# Varying a minibinder against a Leuconostoc MarR family regulator

The surface this binder covers on its target, a MarR family transcriptional regulator from Leuconostoc, is mostly helical. An exposed tyrosine and proline lie among lysines and arginines, with strands and a proline-rich loop to one side.

Target sequence: MPAANCPVQSTIDVVKGKFTVEILQAIHDGHNHYGLMKSHIPSINPRILSTRIKDLEANGIIIREHLPTNPPQIAYHFTDKGLYLLKLIPDIKAWYVRYHG

Starting binder, 92 residues: SDAARERAILRQFPDVIEALEFYAGLPEEEVDEEELDDNFEIIMDDKEPKLRSRRVRRELRRLVRRRARRQSPKYQRVARRFLRLLARRFDQ

Here is the predicted structure of the unmutated complex.
Amino acid sequence: MPAANCPVQSTIDVVKGKFTVEILQAIHDGHNHYGLMKSHIPSINPRILSTRIKDLEANGIIIREHLPTNPPQIAYHFTDKGLYLLKLIPDIKAWYVRYHG
Amino acid sequence: SDAARERAILRQFPDVIEALEFYAGLPEEEVDEEELDDNFEIIMDDKEPKLRSRRVRRELRRLVRRRARRQSPKYQRVARRFLRLLARRFDQ
């Protein structure tokens, strides 16, 4: 995007990447490691998955966290910003299904 | 046996093999080394508990080297890059 646009366009830019919504839903459903996401979205390739994870982290949608388990694990979790964004997606889907299906 | 240990390592690290094959299959001009490194780093994050074991890392390196020996020069380069990242992260 060559120029900054309205907040709506900036939000769309965060989620428009191929498989982004599927990744968000996978993390929400507990598939919050690279391997679990890959298994949940079998059509995604390694480049797309790693790029989307990196972009979502850079935009503050998810964070990487060291879980205090035994053994310790690294997992991705939603930030408050990410949870807020996730709540918008069902309404967008419902609008499309209602009027374009 | 050695074969059984090799199969066990392969089952634990399928994403490493998949990423190697994926990046080795791209045209040279499409390979971005930073993206490739990021992918391997994310995979290593996912497998960090297992990769803390020196024995597991040694077996993984052996598997990667053995597979790469019978592959294209490009596959061998991607494999060497993975092995350098693995050593940098866990052997220092």

The binder began with helix 2 against the target's Tyr34, Lys38, Pro46 and Arg47, and helix 3 running past Ser50 and Lys54 toward Arg64 and Pro71. All structures and binding outcomes here were computed, not measured.

## D38R

D38R made a far poorer predicted binder than the starting design. In helix 3, the binder's Asp38 had rested against the target's Lys54. Arginine kept that contact but brought two positive charges together, so repulsion is the likely cause.

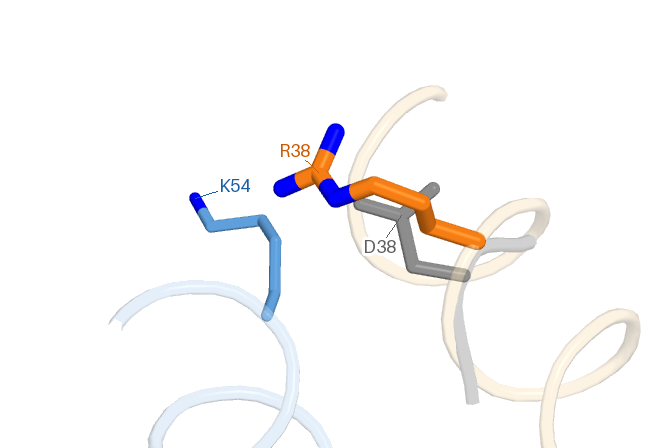
D38R beside the target's Lys54, with the old side chain gray, the new one orange and target residues blue. The close-ups each come from a single predicted structure, whose polar contacts are dashed; the text follows the consensus of the predictions, so the two can differ.

## I42M

I42M outperformed the starting design in silico and became the running best. The binder's Ile42, in helix 3, had touched the target's Tyr34, Ser50 and Ile53. Methionine kept these and also reached Lys54, suggesting that a longer, flexible side chain filled the patch more completely.

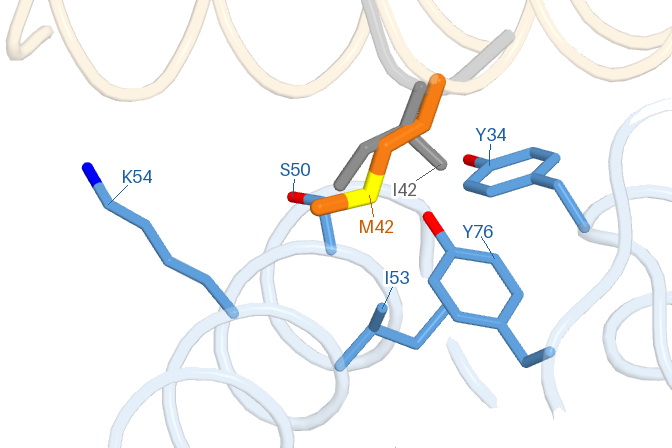
I42M with the target's Tyr34, Ser50, Ile53, Lys54 and Tyr76.

## N39T + P49Y + V56T

This variant ranked higher, and all three mutations were carried forward. In helix 3, Thr39 traded asparagine's hydrogen bonds to the target's Tyr34 and Pro46 backbone for one to Ser50. The binder's Tyr49 extended proline's contact with the target's Pro71 to Pro72, and aromatic rings often sit well against prolines. Thr56, in binder helix 4, stayed clear of the target. No mutation can be credited individually.

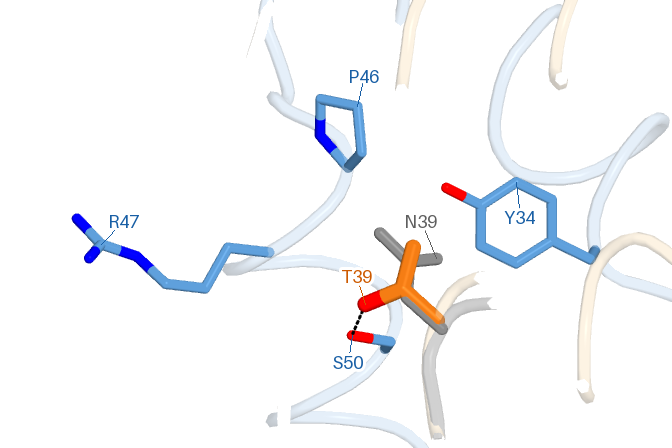
N39T with the target's Tyr34, Pro46, Arg47 and Ser50.

## E33D

Predicted binding was essentially unchanged by E33D, which was not kept. Neither acid at this helix 3 position made lasting contact with the target, so shortening the side chain probably mattered little.

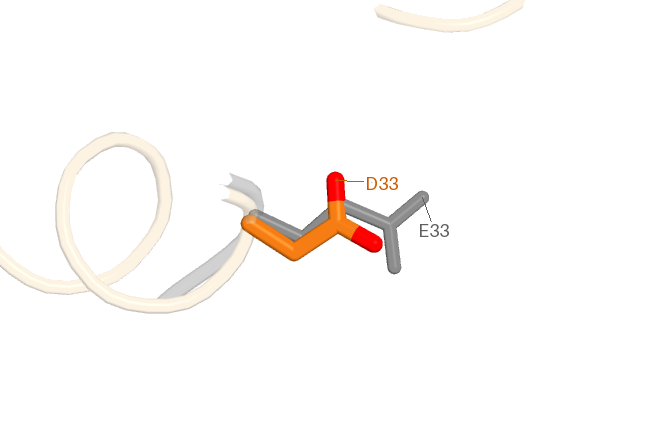
E33D, with no target residue close enough to draw.

## D15E + F22R + D45E

Together these mutations ranked far lower than the running best. The variant could not be placed reliably, leaving its contacts unknown. Previously, the binder's Asp15 had touched the target's Tyr34, Phe22 had covered Asn45, Pro46 and Arg47, and Asp45 had formed a salt bridge with Arg64. Replacing a helix 2 aromatic ring with a positive charge near the target's Arg47 is one plausible cause, though untested alone.

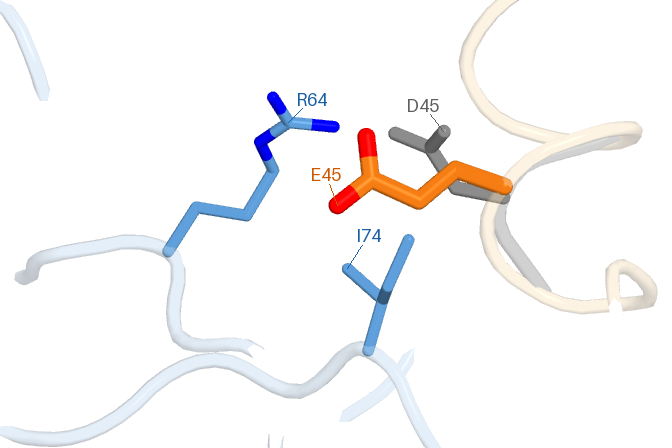
D45E laid onto the earlier design's pose, with the target's Arg64 and Ile74.

## A19V

With A19V, the binder was predicted to bind much more weakly. Valine, like alanine, met the target's Pro46 from helix 2, and the binder even gained salt bridges to Arg47 elsewhere. The contacts do not explain the loss, although a branched side chain may fit poorly at such close quarters.

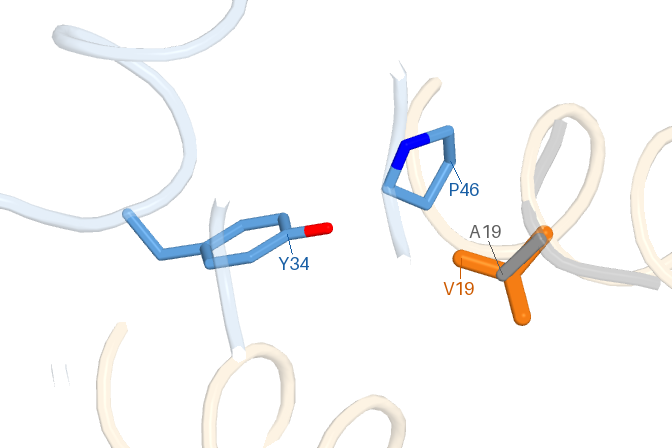
A19V with the target's Tyr34 and Pro46.

## A19S + E30L + D38Y

This combination underperformed badly in silico, and no dependable binding arrangement emerged. The binder's Ala19 had touched the target's Pro46, its loop residue Glu30 had made a backbone hydrogen bond with Arg47, and Asp38 had formed a salt bridge with Lys54. Removing two acids facing a basic surface could have hurt, as could placing polar serine against proline.

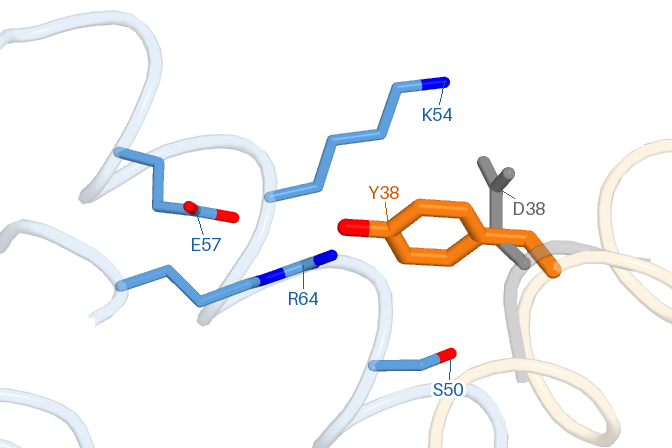
D38Y with the target's Ser50, Lys54, Glu57 and Arg64.

## E18R + F22L + T39S

The variant carrying these mutations was a much poorer predicted binder. In helix 2, Arg18 lost glutamate's salt bridge to the target's Lys38, and Leu22 no longer reached the target's Arg47 as phenylalanine had. The binder's Ser39 still hydrogen-bonded to the target's Ser50 but lost threonine's packing there and on Pro46. Charge reversal and smaller side chains may both have contributed.

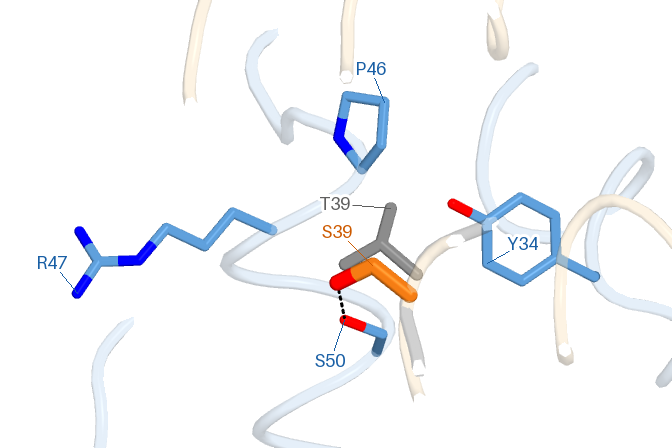
T39S with the target's Tyr34, Pro46, Arg47 and Ser50.

## D15R

D15R alone ranked far lower, and its position on the target was uncertain. The binder's Asp15 had lain against the target's Tyr34, in the neighborhood of Lys38. A long, positive side chain may have been both crowded and repelled there.

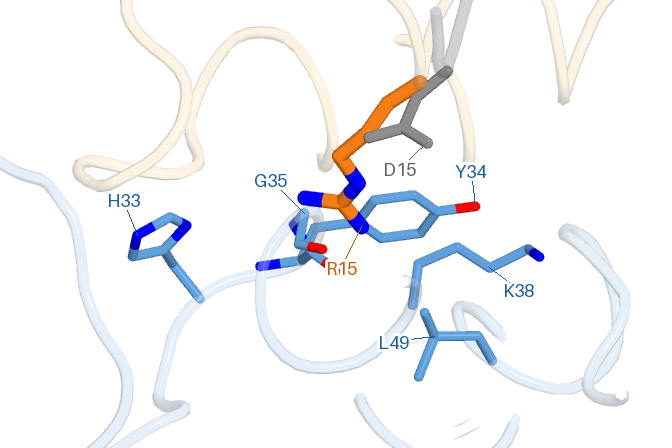
D15R laid onto the earlier design's pose, with the target's His33, Tyr34, Gly35, Lys38 and Leu49.

## D15Y + D45A + E48I

Predicted binding weakened sharply with these mutations. The binder's Tyr15 met the target's Gly35 and Lys38 instead of Tyr34. In helix 3, Ala45 lost the salt bridge to the target's Arg64 and only grazed Ile74, while Ile48 touched Pro71 where glutamate had touched Ile74. Contacts gained elsewhere apparently did not offset the removal of three acids and the altered packing.

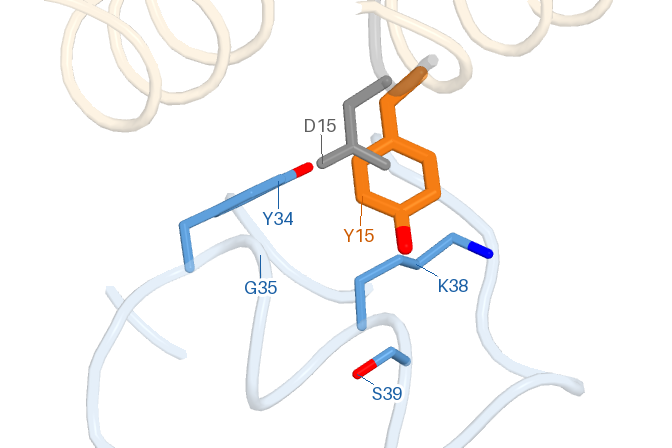
D15Y with the target's Tyr34, Gly35, Lys38 and Ser39.

## E21R + T39N + M44L

This variant underperformed the running best in silico. The binder's Asn39 regained its hydrogen bond to the target's Tyr34 but gave up threonine's bond to Ser50. Binder positions 21 and 44, in helices 2 and 3, had no persistent target contact before or after. The result fits a preference for threonine at 39, though the other mutations could have acted indirectly.

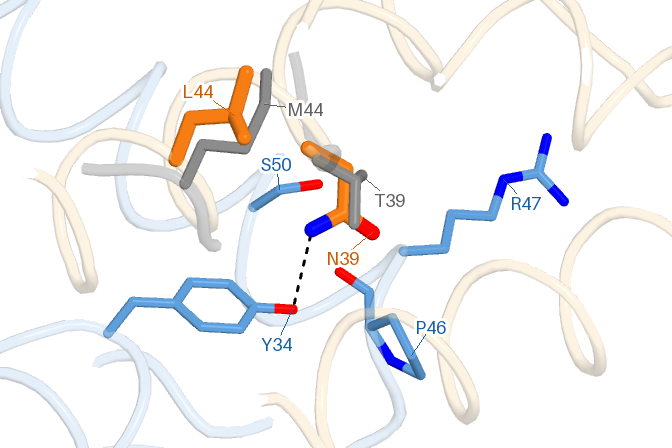
T39N and M44L with the target's Tyr34, Pro46, Arg47 and Ser50.

## E35D + L36V + K50L

These helix 3 mutations gave a better predicted binder, which became the running best. The binder's Asp35 lay against the target's Arg47 as glutamate had, while its Val36 and Leu50 made no regular target contact. The contacts leave the gain unexplained; an effect on the binder's own helix or overall charge is possible.

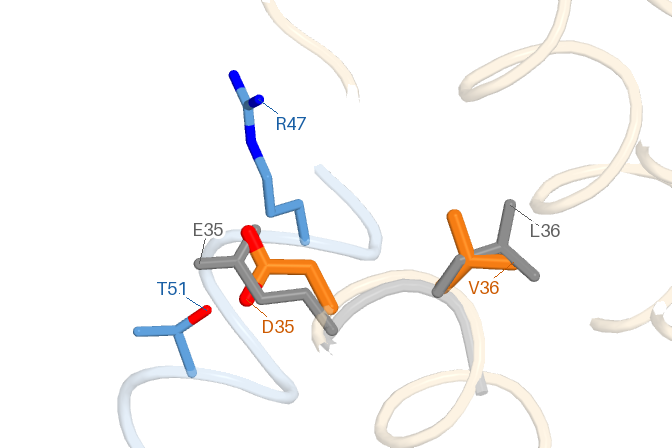
E35D and L36V with the target's Arg47 and Thr51.

## E18K + E30S + E34K

Replacing these three glutamates left the design ranked far lower. The binder's Glu18 and Glu34 had formed salt bridges with the target's Lys38 and Lys54, respectively, and Glu30 had made its backbone hydrogen bond with Arg47. None of the replacements held a contact, and the binder shifted on the target. Lysines facing lysines probably turned attraction into repulsion.

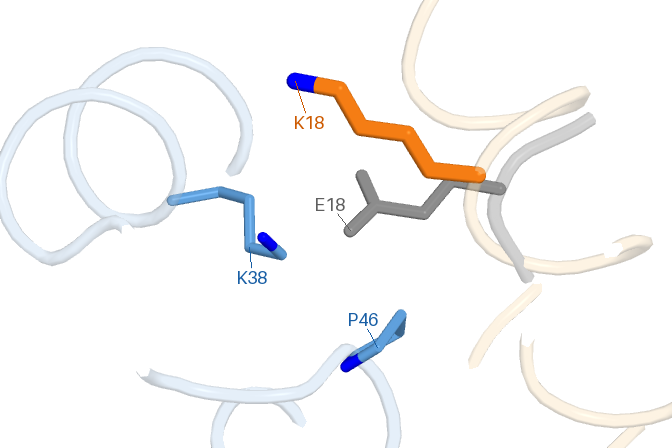
E18K with the target's Lys38 and Pro46.

## D35E

D35E ranked about level with the running best, so Asp35 stayed. Either acid on the binder lay against the target's Arg47. This reversal suggests that the earlier gain owed more to L36V, K50L or both than to E35D.

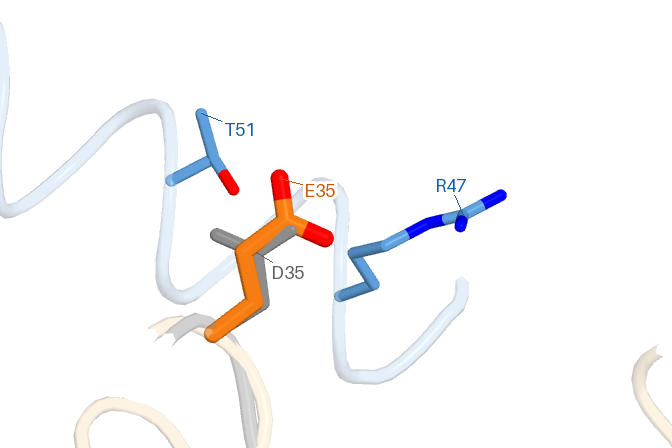
D35E with the target's Arg47 and Thr51.

## I17L + M42I + R70E

This set made no clear difference to predicted binding and was not adopted. The binder's Ile42 lost methionine's reach to the target's Lys54, while positions 17 and 70, in helices 2 and 4, stayed off the interface. New contacts elsewhere, including a hydrogen bond from the binder's Glu48 to the target's His66, may have compensated. Methionine's advantage thus seems to depend on context.

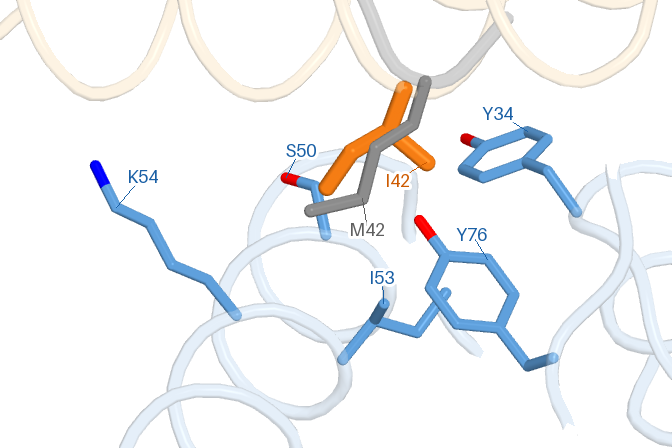
M42I with the target's Tyr34, Ser50, Ile53, Lys54 and Tyr76.

## I43F

The I43F variant was predicted to bind far more weakly. From helix 3, the binder's Ile43 had pressed against the target's Tyr34, but phenylalanine made no stable contact. The binder's Asp15 also lost Tyr34, and Glu18 lost Pro46, suggesting that the bulky ring disturbed the seating of helix 2.

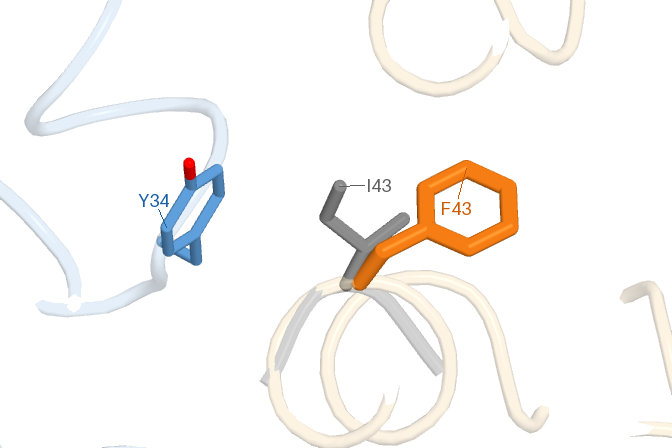
I43F with the target's Tyr34.

## The final design and what the target favors

The best design overall carried E35D + L36V + N39T + I42M + P49Y + K50L + V56T. It ranked far higher than the start, with a confidently predicted interface.

Final binder: SDAARERAILRQFPDVIEALEFYAGLPEEEVDEEDVDDTFEMIMDDKEYLLRSRRTRRELRRLVRRRARRQSPKYQRVARRFLRLLARRFDQ

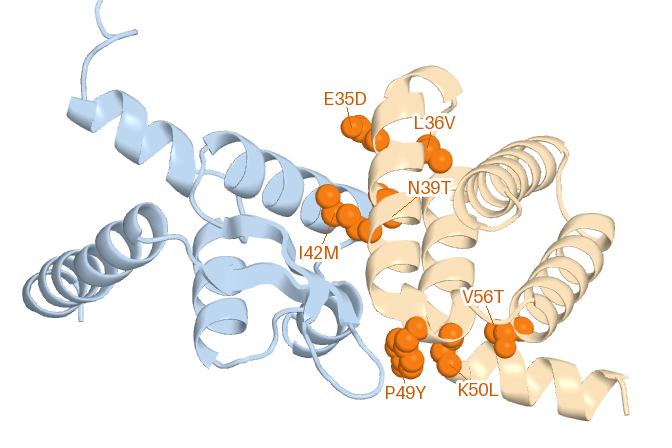
The final complex, with the target pale blue, the binder pale orange and side chains that differ from the start as orange spheres.

The predictions favor close-fitting side chains around the target's Tyr34 and Pro46. On the binder, that means small Ala19, aliphatic Ile43 and methionine at 42, although isoleucine served there in one combination. Aromatic Phe22 across the target's Asn45, Pro46 and Arg47, Thr39 bonding to Ser50, and Tyr49 against Pro71 also appear useful, but were changed only in groups.

Around this core, the predictions favor binder acids facing the target's basic residues: Asp15 and Glu18 near Lys38, either acid at 35 against Arg47, Glu34 and Asp38 at Lys54, and Asp45 at Arg64. They disfavor arginine at binder positions 15 and 38, probably positive charge at the other acidic interface positions too, and extra bulk at 19 or 43.